# A nanobody at the surface of a ToxN/AbiQ toxin

How does a binder grip a surface where oily side chains sit among charged ones? Covering hydrophobic groups is usually favorable, but each charge or backbone group that loses its water needs a new partner. That is the problem posed by this site on a ToxN/AbiQ family toxin, from a type III toxin-antitoxin system of Mycoplasmatota.

Target sequence: MNELDNKYELKMNKIVFCEIDIDYLKSLYEFDNEVSYNQNYKKHIKAHLGILTSIQNNTFIIPLTSPKEKHLKISNNSNQIEKMFDQDNNSLGVLLIQKIIPVSEILIKRINIEKDKKYGNLILKQLNYIKKNKARILKKVNTHYDKVMNNKKIKFSTNLPADINFLKNYLK

Starting nanobody, 115 residues: QLQLVESGGGLVQAGGSMRLSCAASRNFGIGIMGWHRQAPGKQRELVAKIGRLGAEYADSVKGRFTISRDNTKNTVYLQMNSLKVEDTAVYYCAAYVPKDNKNYWGQGTQVTVSS

Modelled complex:
């Protein structure tokens, strides 16, 4: 993908898992209904886990969720998602690349997997998967990002240009 | 309408400490809360702001001031330590309400640091 290599380079030098401010996430969902949000949770930490990434001086989080029937219908060659599996083909969850959202430092909490024991073995397996498949995941993310930032409508994707502007107003 | 009520200001000697409080009149729909200040003849400037998970500080107060938030009361606090004469200002509480796409402001509380 020559376009990805030349213009919109994502760097994941360190894979960082983050929690997202639930009030921000709810507000963003109400603004952009494509945002991944579960209305049922007051114990918000697990429902809002994602990986942190940076593109062109903006900070984004890519949500991580349990697999759902709609995800099973999407090929893992698609730039929309990354379905993750362990060595026994058990699901480790789904990275929702198409549901990428903008964040800032005030709205996230980086997870120290070794210090924060409420995160079990699943997050370690997810980390290992992402490390092993980093190049493929990075290519998917940058390809998706390029399409949405060039004003192409992608079905079921967050409206990233509008969401960036929403964040700017949220932080004022 | 959201109302913000500041308390805790007053006179303090340089090197001293002071704690400001700001309570919101309602417990719903508030995103980020924070403190700004305005010294005589100067523009209002951010001091600190806090969301659910993190806080941000102006460079001039880092290490000396601590913002905290009681999510059960929609109250924000500013602990000010090692106060300097240049911290003298009117301090304003601010709260962003996403549904209104507006910041709401308190009426301010005077902090005066004497040498």
């Amino acid at each position: 993908m020559n376009e990805l290599d030349n213009k919109y380079e994502l760097k994941m030098n360190k894979i960082v898992f983050c929690e997202i401010d639930i009030d921000y996430l709810k507000s963003l969902y109400e603004f952009d209904n494509e945002v991944s949000y579960n209305q049922n949770y007051k114990k918000h930490i697990k429902a809002h886990l994602g990986i942190l990434t940076s593109i062109q001086n903006n900070t984004f989080i890519i949500p991580l969720t349990s697999p759902k029937e709609k995800h099973l219908k999407i090929s893992n060659n698609s730039n929309q998602i990354e379905k993750m599996f362990d060595q026994d083909n058990n699901s480790l969850g789904v990275l929702l690349i198409q549901k990428i959202i903008p964040v800032s430092e005030i709205l996230i909490k980086r997870i120290n997997i070794e210090k924060d024991k409420k995160y079990g073995n699943l997050i370690l397996k997810q980390l290992n998967y992402i490390k092993k498949n980093k190049a493929r995941i990075l290519k998917k993310v940058n390809t998706h990002y390029d399409k949405v930032m060039n004003n192409k409508k992608i079905k079921f994707s967050t409206n990233l240009p509008a969401d960036i502007n929403f964040l700017k107003n949220y932080l004022k | 309408q959201l109302q913000l009520v500041e308390s805790g200001g007053g006179l303090v000697q340089a090197g001293g400490s002071m704690r400001l409080s700001c309570a919101a009149s309602r417990n719903f729909g508030i995103g980020i809360m924070g403190w700004h200040r305005q010294a005589p003849g100067k523009q209002r400037e951010l001091v600190a702001k806090i969301g659910r998970l993190g806080a941000e500080y102006a460079d001039s107060v880092k290490g000396r001031f601590t913002i905290s938030r009681d999510n059960t009361k929609n109250t924000v606090y500013l602990q000010m330590n090692s106060l300097k004469v240049e911290d003298t200002a009117v301090y304003y509480c601010a709260a962003y309400v996403p549904k209104d796409n507006k910041n709401y402001w308190g009426q301010g509380t005077q902090v005066t640091v004497s040498s």

All structures and outcomes here are computed, not measured, with each edit's effect inferred from a modelled interface. Numbering runs sequentially along each chain and follows no antibody scheme. Each design is made from, and compared with, the best one so far, called the template.

## CDR2 and the target's strands

The first design combines L53->I in the binder's CDR2 loop with K102->E and N103->Q in CDR3. L53 rests against target E19, I20, D21, I108 and K109, K102 has no lasting contact, and N103 grazes target K172. Does binding get worse or better with these edits?

Result: Much better, the prediction says, and this design becomes the template. I53 lies against target I20, D21, L107 and I108, while Q103 meets K172 and hydrogen bonds to its backbone. E102 finds no steady partner. Isoleucine's shape or glutamine's longer reach could be responsible, but their effects cannot be separated.

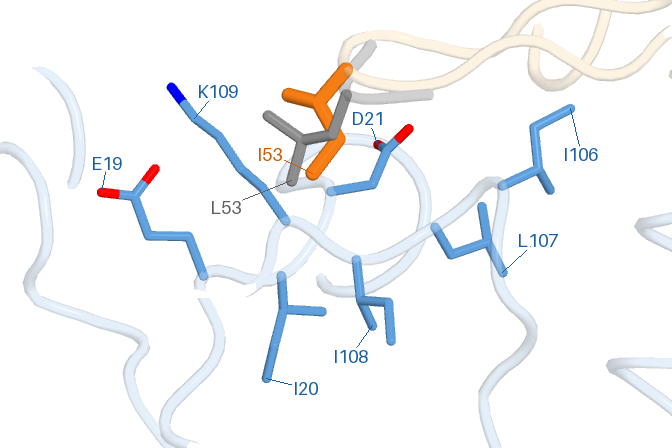
L53->I beside target E19 to D21 and I106 to K109, with the old side chain gray, the new one orange and the target's residues blue. The close-ups each come from a single predicted structure, whose polar contacts are dashed; a bond that most other predictions lack is treated as absent in the text.

Binder K49, in CDR2, leans on target I106 and hydrogen bonds to the backbone of L171. Is binding preserved, improved or reduced following K49->R?

Result: Greatly reduced, in the model. R49 still reaches target I106 but loses the hydrogen bond. Binder I32 also loses target Y170, and binder R52 loses its packing against I22 and its backbone bond to D21. The charge is unchanged, so arginine's broader tip probably fits poorly here.

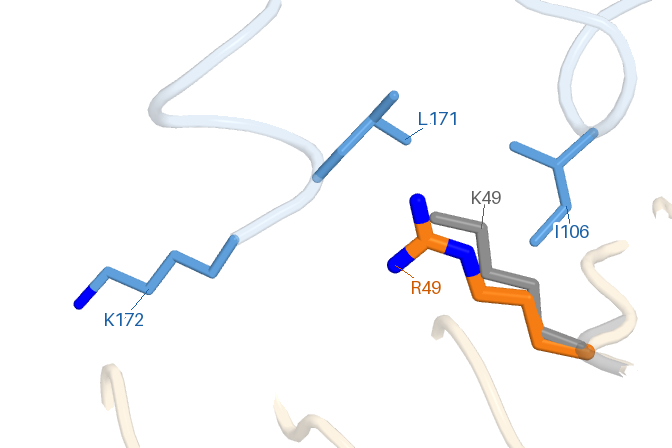
K49->R near target I106, L171 and K172, with the old binder laid onto the new pose.

Further along CDR2, A55 only brushes target I106. Does A55->V make this nanobody a weaker binder?

Result: Yes, it is predicted to be far weaker. The model cannot place the binder reliably, leaving no new contacts to read. Valine branches close to the backbone and may crowd the loop.

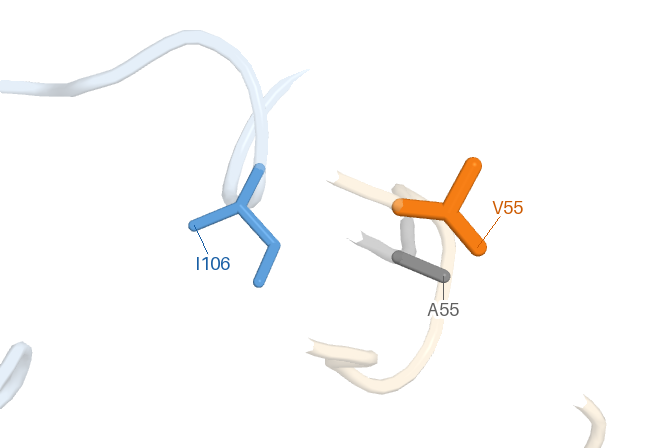
A55->V beside target I106.

Another design makes G31->M in CDR1 along with I53->W and A55->I. G31 and A55 lightly touch target Y170 and I106 respectively, while I53 sits against I20, D21, L107 and I108. Is the combination harmful or helpful?

Result: Very harmful, by prediction. No dependable binding arrangement emerges. Every edit adds bulk, which suggests crowding, but none can be singled out.

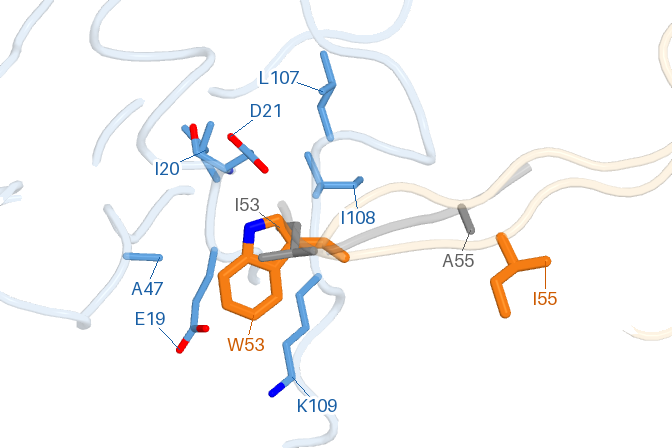
I53->W and A55->I with target E19 to D21, A47 and L107 to K109.

Binder G54, in CDR2, has no side chain and scarcely meets target I106. Does binding get worse or better with G54->N?

Result: Better, according to the model, and N54 joins the template. It packs against target I106 and hydrogen bonds to the backbone of E105 and I108. Asparagine's short amide suits exposed backbone groups, which likely explains the gain.

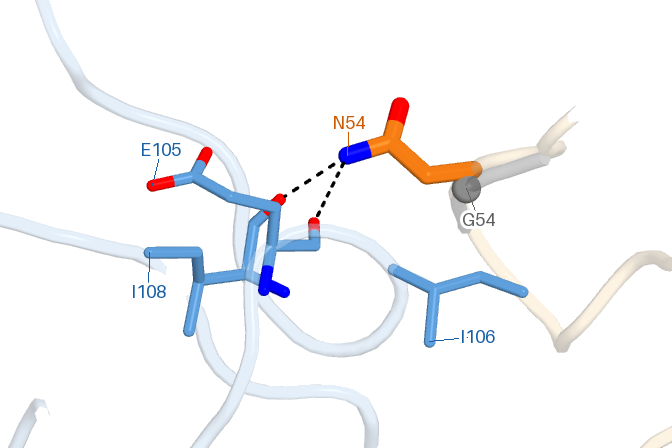
G54->N with target E105, I106 and I108.

In the same loop, R52 makes a backbone hydrogen bond with target D21, lies along I22 and D23, and forms a salt bridge with D23. Is binding preserved, improved or reduced following R52->H?

Result: Reduced, as modelled. H52 keeps the backbone bond and contacts target D21 and D23, but it loses I22, and a hydrogen bond replaces the salt bridge. Shorter and mostly neutral, histidine is probably a poorer partner for this acidic patch.

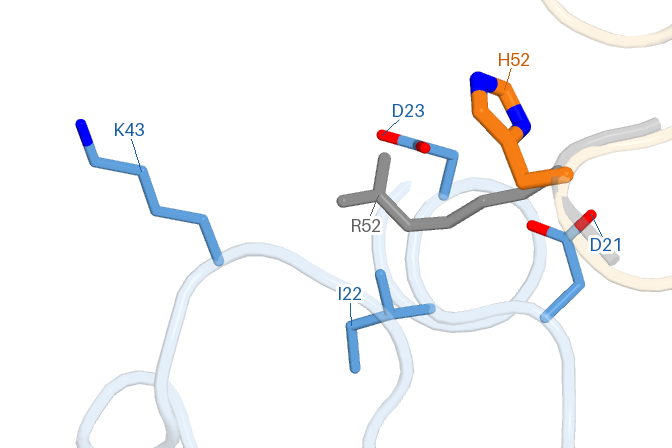
R52->H with target D21, I22, D23 and K43.

## Around target I106 and the C-terminal helix

Next come A55->T and E56->L in CDR2, with K99->R in CDR3. A55 grazes target I106, E56 packs against it, and K99 just reaches target E30. Do these edits make a weaker binder?

Result: Yes, predicted binding is much weaker. L56 contacts target E105 and I106, T55 still only grazes I106, and R99 has no steady partner. Binder R52 gains packing with target D21, but binder K49 loses I106 and binder P98 loses S27. Those losses may outweigh the gains, though the responsible edit is unclear.

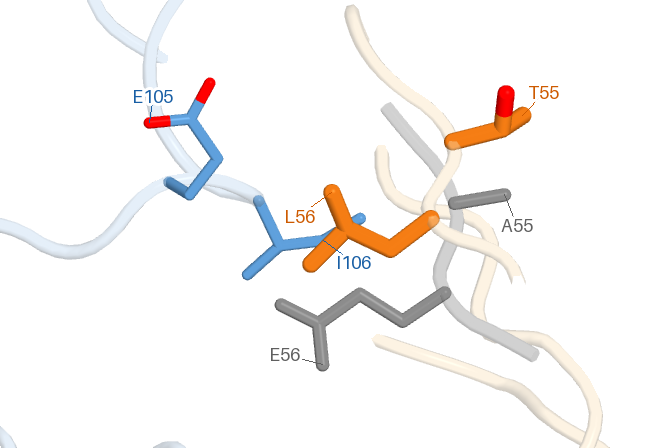
E56->L and A55->T beside target E105 and I106.

A design spanning all three loops makes G31->A, A55->L and N101->H. G31 and A55 skim target Y170 and I106 respectively, while N101 rests on N169 and hydrogen bonds to K172. Is this set harmful or helpful?

Result: Strongly harmful, the model suggests. A31 now packs against target Y170, but L55 only skims I106, and H101 hardly meets N169 and lacks the bond to K172. Binder I32 loses target Y170, binder K49 its bond to L171, and binder P98 its contact with S27. Together the edits seem to loosen the hold on the terminal helix.

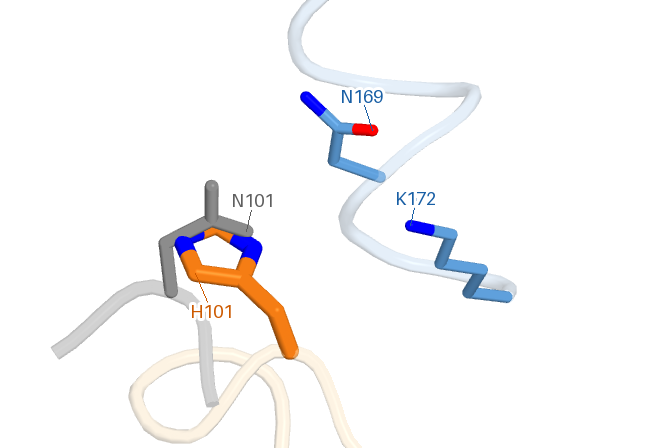
N101->H with target N169 and K172.

E56->D shortens the CDR2 side chain that lies against target I106 while keeping its charge. Does binding get worse or better?

Result: Most likely neither, as the prediction is about the same, and the template keeps E56. D56 makes only glancing contact with target I106, so this bit of packing appears to matter little.

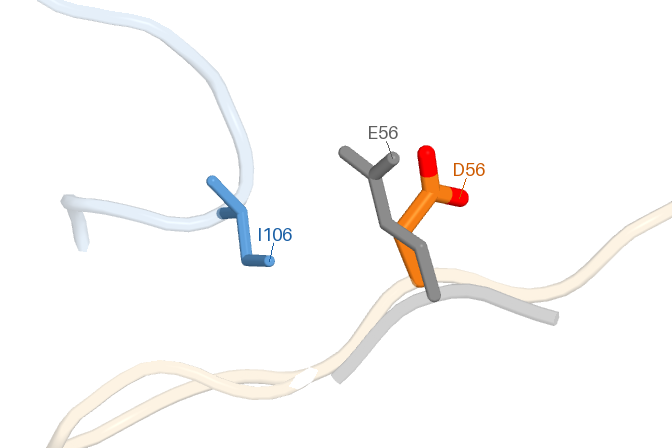
E56->D beside target I106.

In CDR1, I32 touches a hydrophobic cluster formed by target I106, Y170 and L171. Is binding preserved, improved or reduced following I32->V?

Result: Predicted binding is reduced. V32 keeps target Y170 but loses I106 and L171. Valine is one carbon smaller, apparently too short to span the cluster.

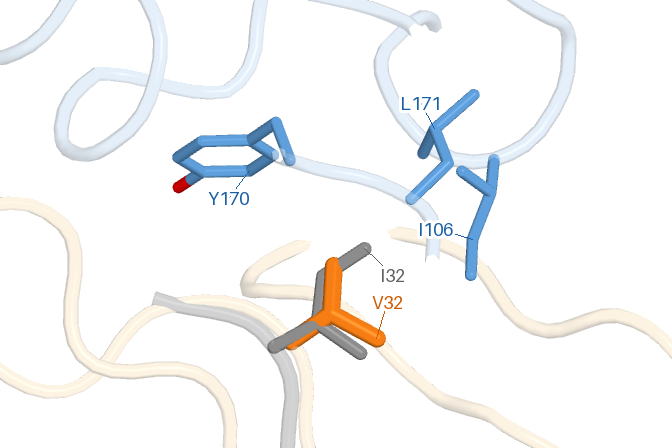
I32->V with target I106, Y170 and L171.

Now A55->L comes alone, replacing the CDR2 alanine that brushes target I106. Does it make the nanobody a weaker binder?

Result: Yes, weaker in the model. L55 makes the same faint contact, so the contacts do not explain the loss. The drop is smaller than when G31->A and N101->H accompany it, implying that one or both of those add a cost in that design.

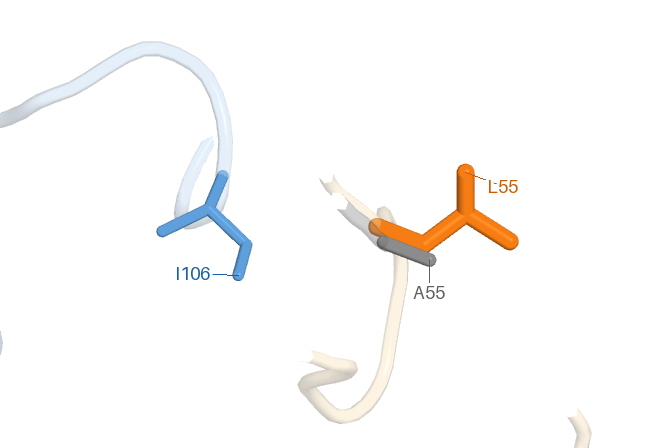
A55->L beside target I106.

## CDR3 and the patch around target D21

In the current template, Q103 of CDR3 only grazes target K172. Is Q103->R harmful or helpful?

Result: Neither, as far as the prediction shows, and Q103 stays. R103 lies against target K172 and hydrogen bonds to its backbone. Contacts with a potentially mobile chain end may be worth little, or the neighboring positive charges may offset them.

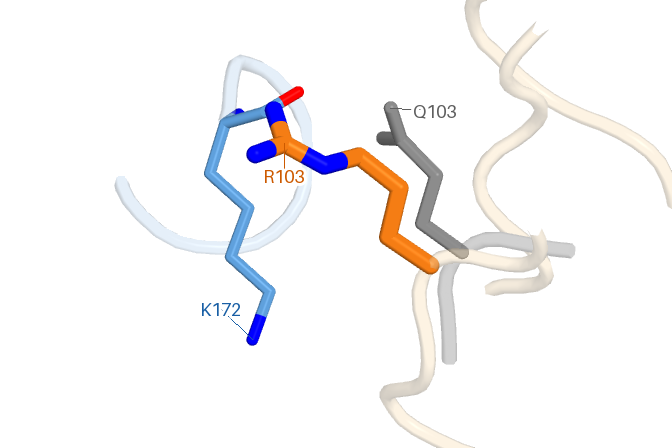
Q103->R beside target K172.

Binder G51, in CDR2, lightly touches target D21 and I106. Does binding get worse or better with G51->A?

Result: Better, by prediction, and A51 enters the template. Its own contacts with target D21, I106 and L107 are faint, but binder I53 gains packing against E19 and K109 and a backbone hydrogen bond with D21. Alanine restricts the backbone more than glycine does, so it may steady the loop in a shape that fits.

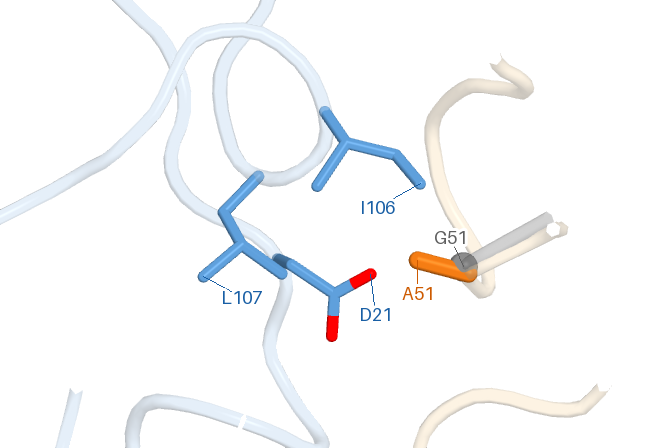
G51->A with target D21, I106 and L107.

Another design joins I53->T in CDR2 to Y96->F and P98->T in CDR3. I53 spans target E19 to D21 and L107 to K109, Y96 rests on N169 and Y170, and P98 meets S27, F166 and Y170. Is binding preserved, improved or reduced?

Result: Reduced, the model indicates. T53 retains only a light touch on target D21, F96 keeps the tyrosine's partners, and T98 loses F166. Binder N54 trades its bond to the backbone of target E105 for one to I106, and binder Q103 gains one to K172. Lost hydrophobic packing at position 53 is a plausible cause, but that edit is not tested alone.

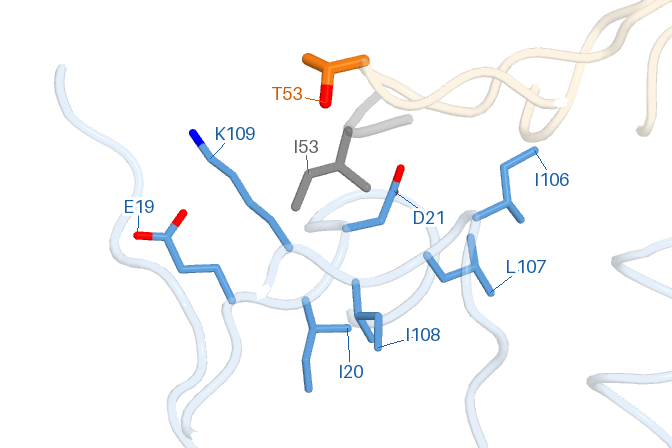
I53->T with target E19 to D21 and I106 to K109.

Y96->R replaces the CDR3 ring resting on target N169 and Y170 with a flexible, charged side chain. Does it make a weaker binder?

Result: Not weaker, just about equivalent in the prediction, and the template keeps Y96. R96 hydrogen bonds to the backbone of target N169 and lies against K172, while binder P98 loses target S27. The new contacts seem to balance the lost ones.

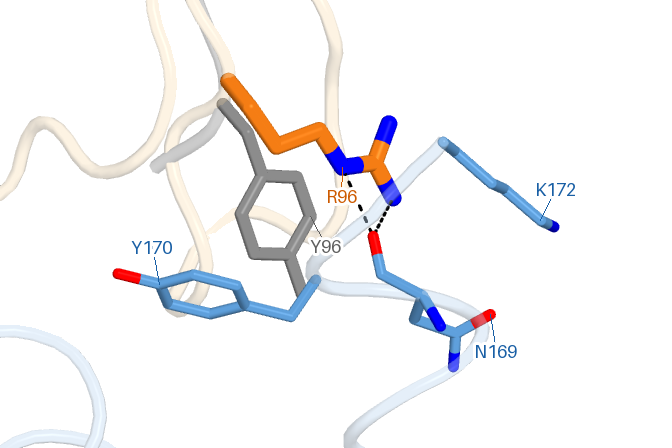
Y96->R with target N169, Y170 and K172.

## The whole interface

The best design of the series carries G51->A, L53->I, G54->N, K102->E and N103->Q. Its interface is modelled with confidence, and it is predicted to bind far better than the start.

Final sequence: QLQLVESGGGLVQAGGSMRLSCAASRNFGIGIMGWHRQAPGKQRELVAKIARINAEYADSVKGRFTISRDNTKNTVYLQMNSLKVEDTAVYYCAAYVPKDNEQYWGQGTQVTVSS

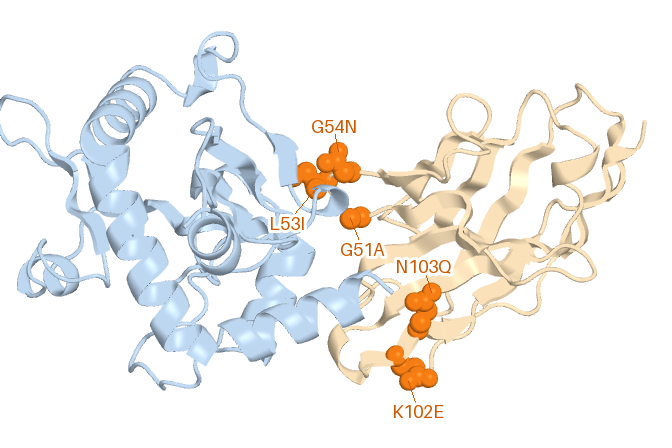
The whole final complex, with the target pale blue, the binder pale orange and the side chains that differ from the start as orange spheres.

The predictions favor a binder that pairs well-fitted hydrophobic side chains with hydrogen bonds to the target's backbone. Isoleucine at binder position 32 spans target I106, Y170 and L171, and isoleucine at 53 covers the strands around I20 and I108. Lysine at binder position 49 and asparagine at 54 supply backbone partners, arginine at 52 meets the charge of target D23, and alanine at 51 appears to support the loop.

In CDR3, Y96, P98 and N101 lie along the target's terminal helix. There is some freedom in the binder, since arginine at 96 or 103 and aspartate at 56 each leave predicted binding about the same.

The predictions argue against shortening binder I32, swapping K49 for arginine or giving up R52's salt bridge. They also favor keeping position 55 small, as every design with a larger residue there fares worse. Tryptophan or threonine at 53 and larger residues at 31 deserve caution too, although the evidence against them comes only from combined edits.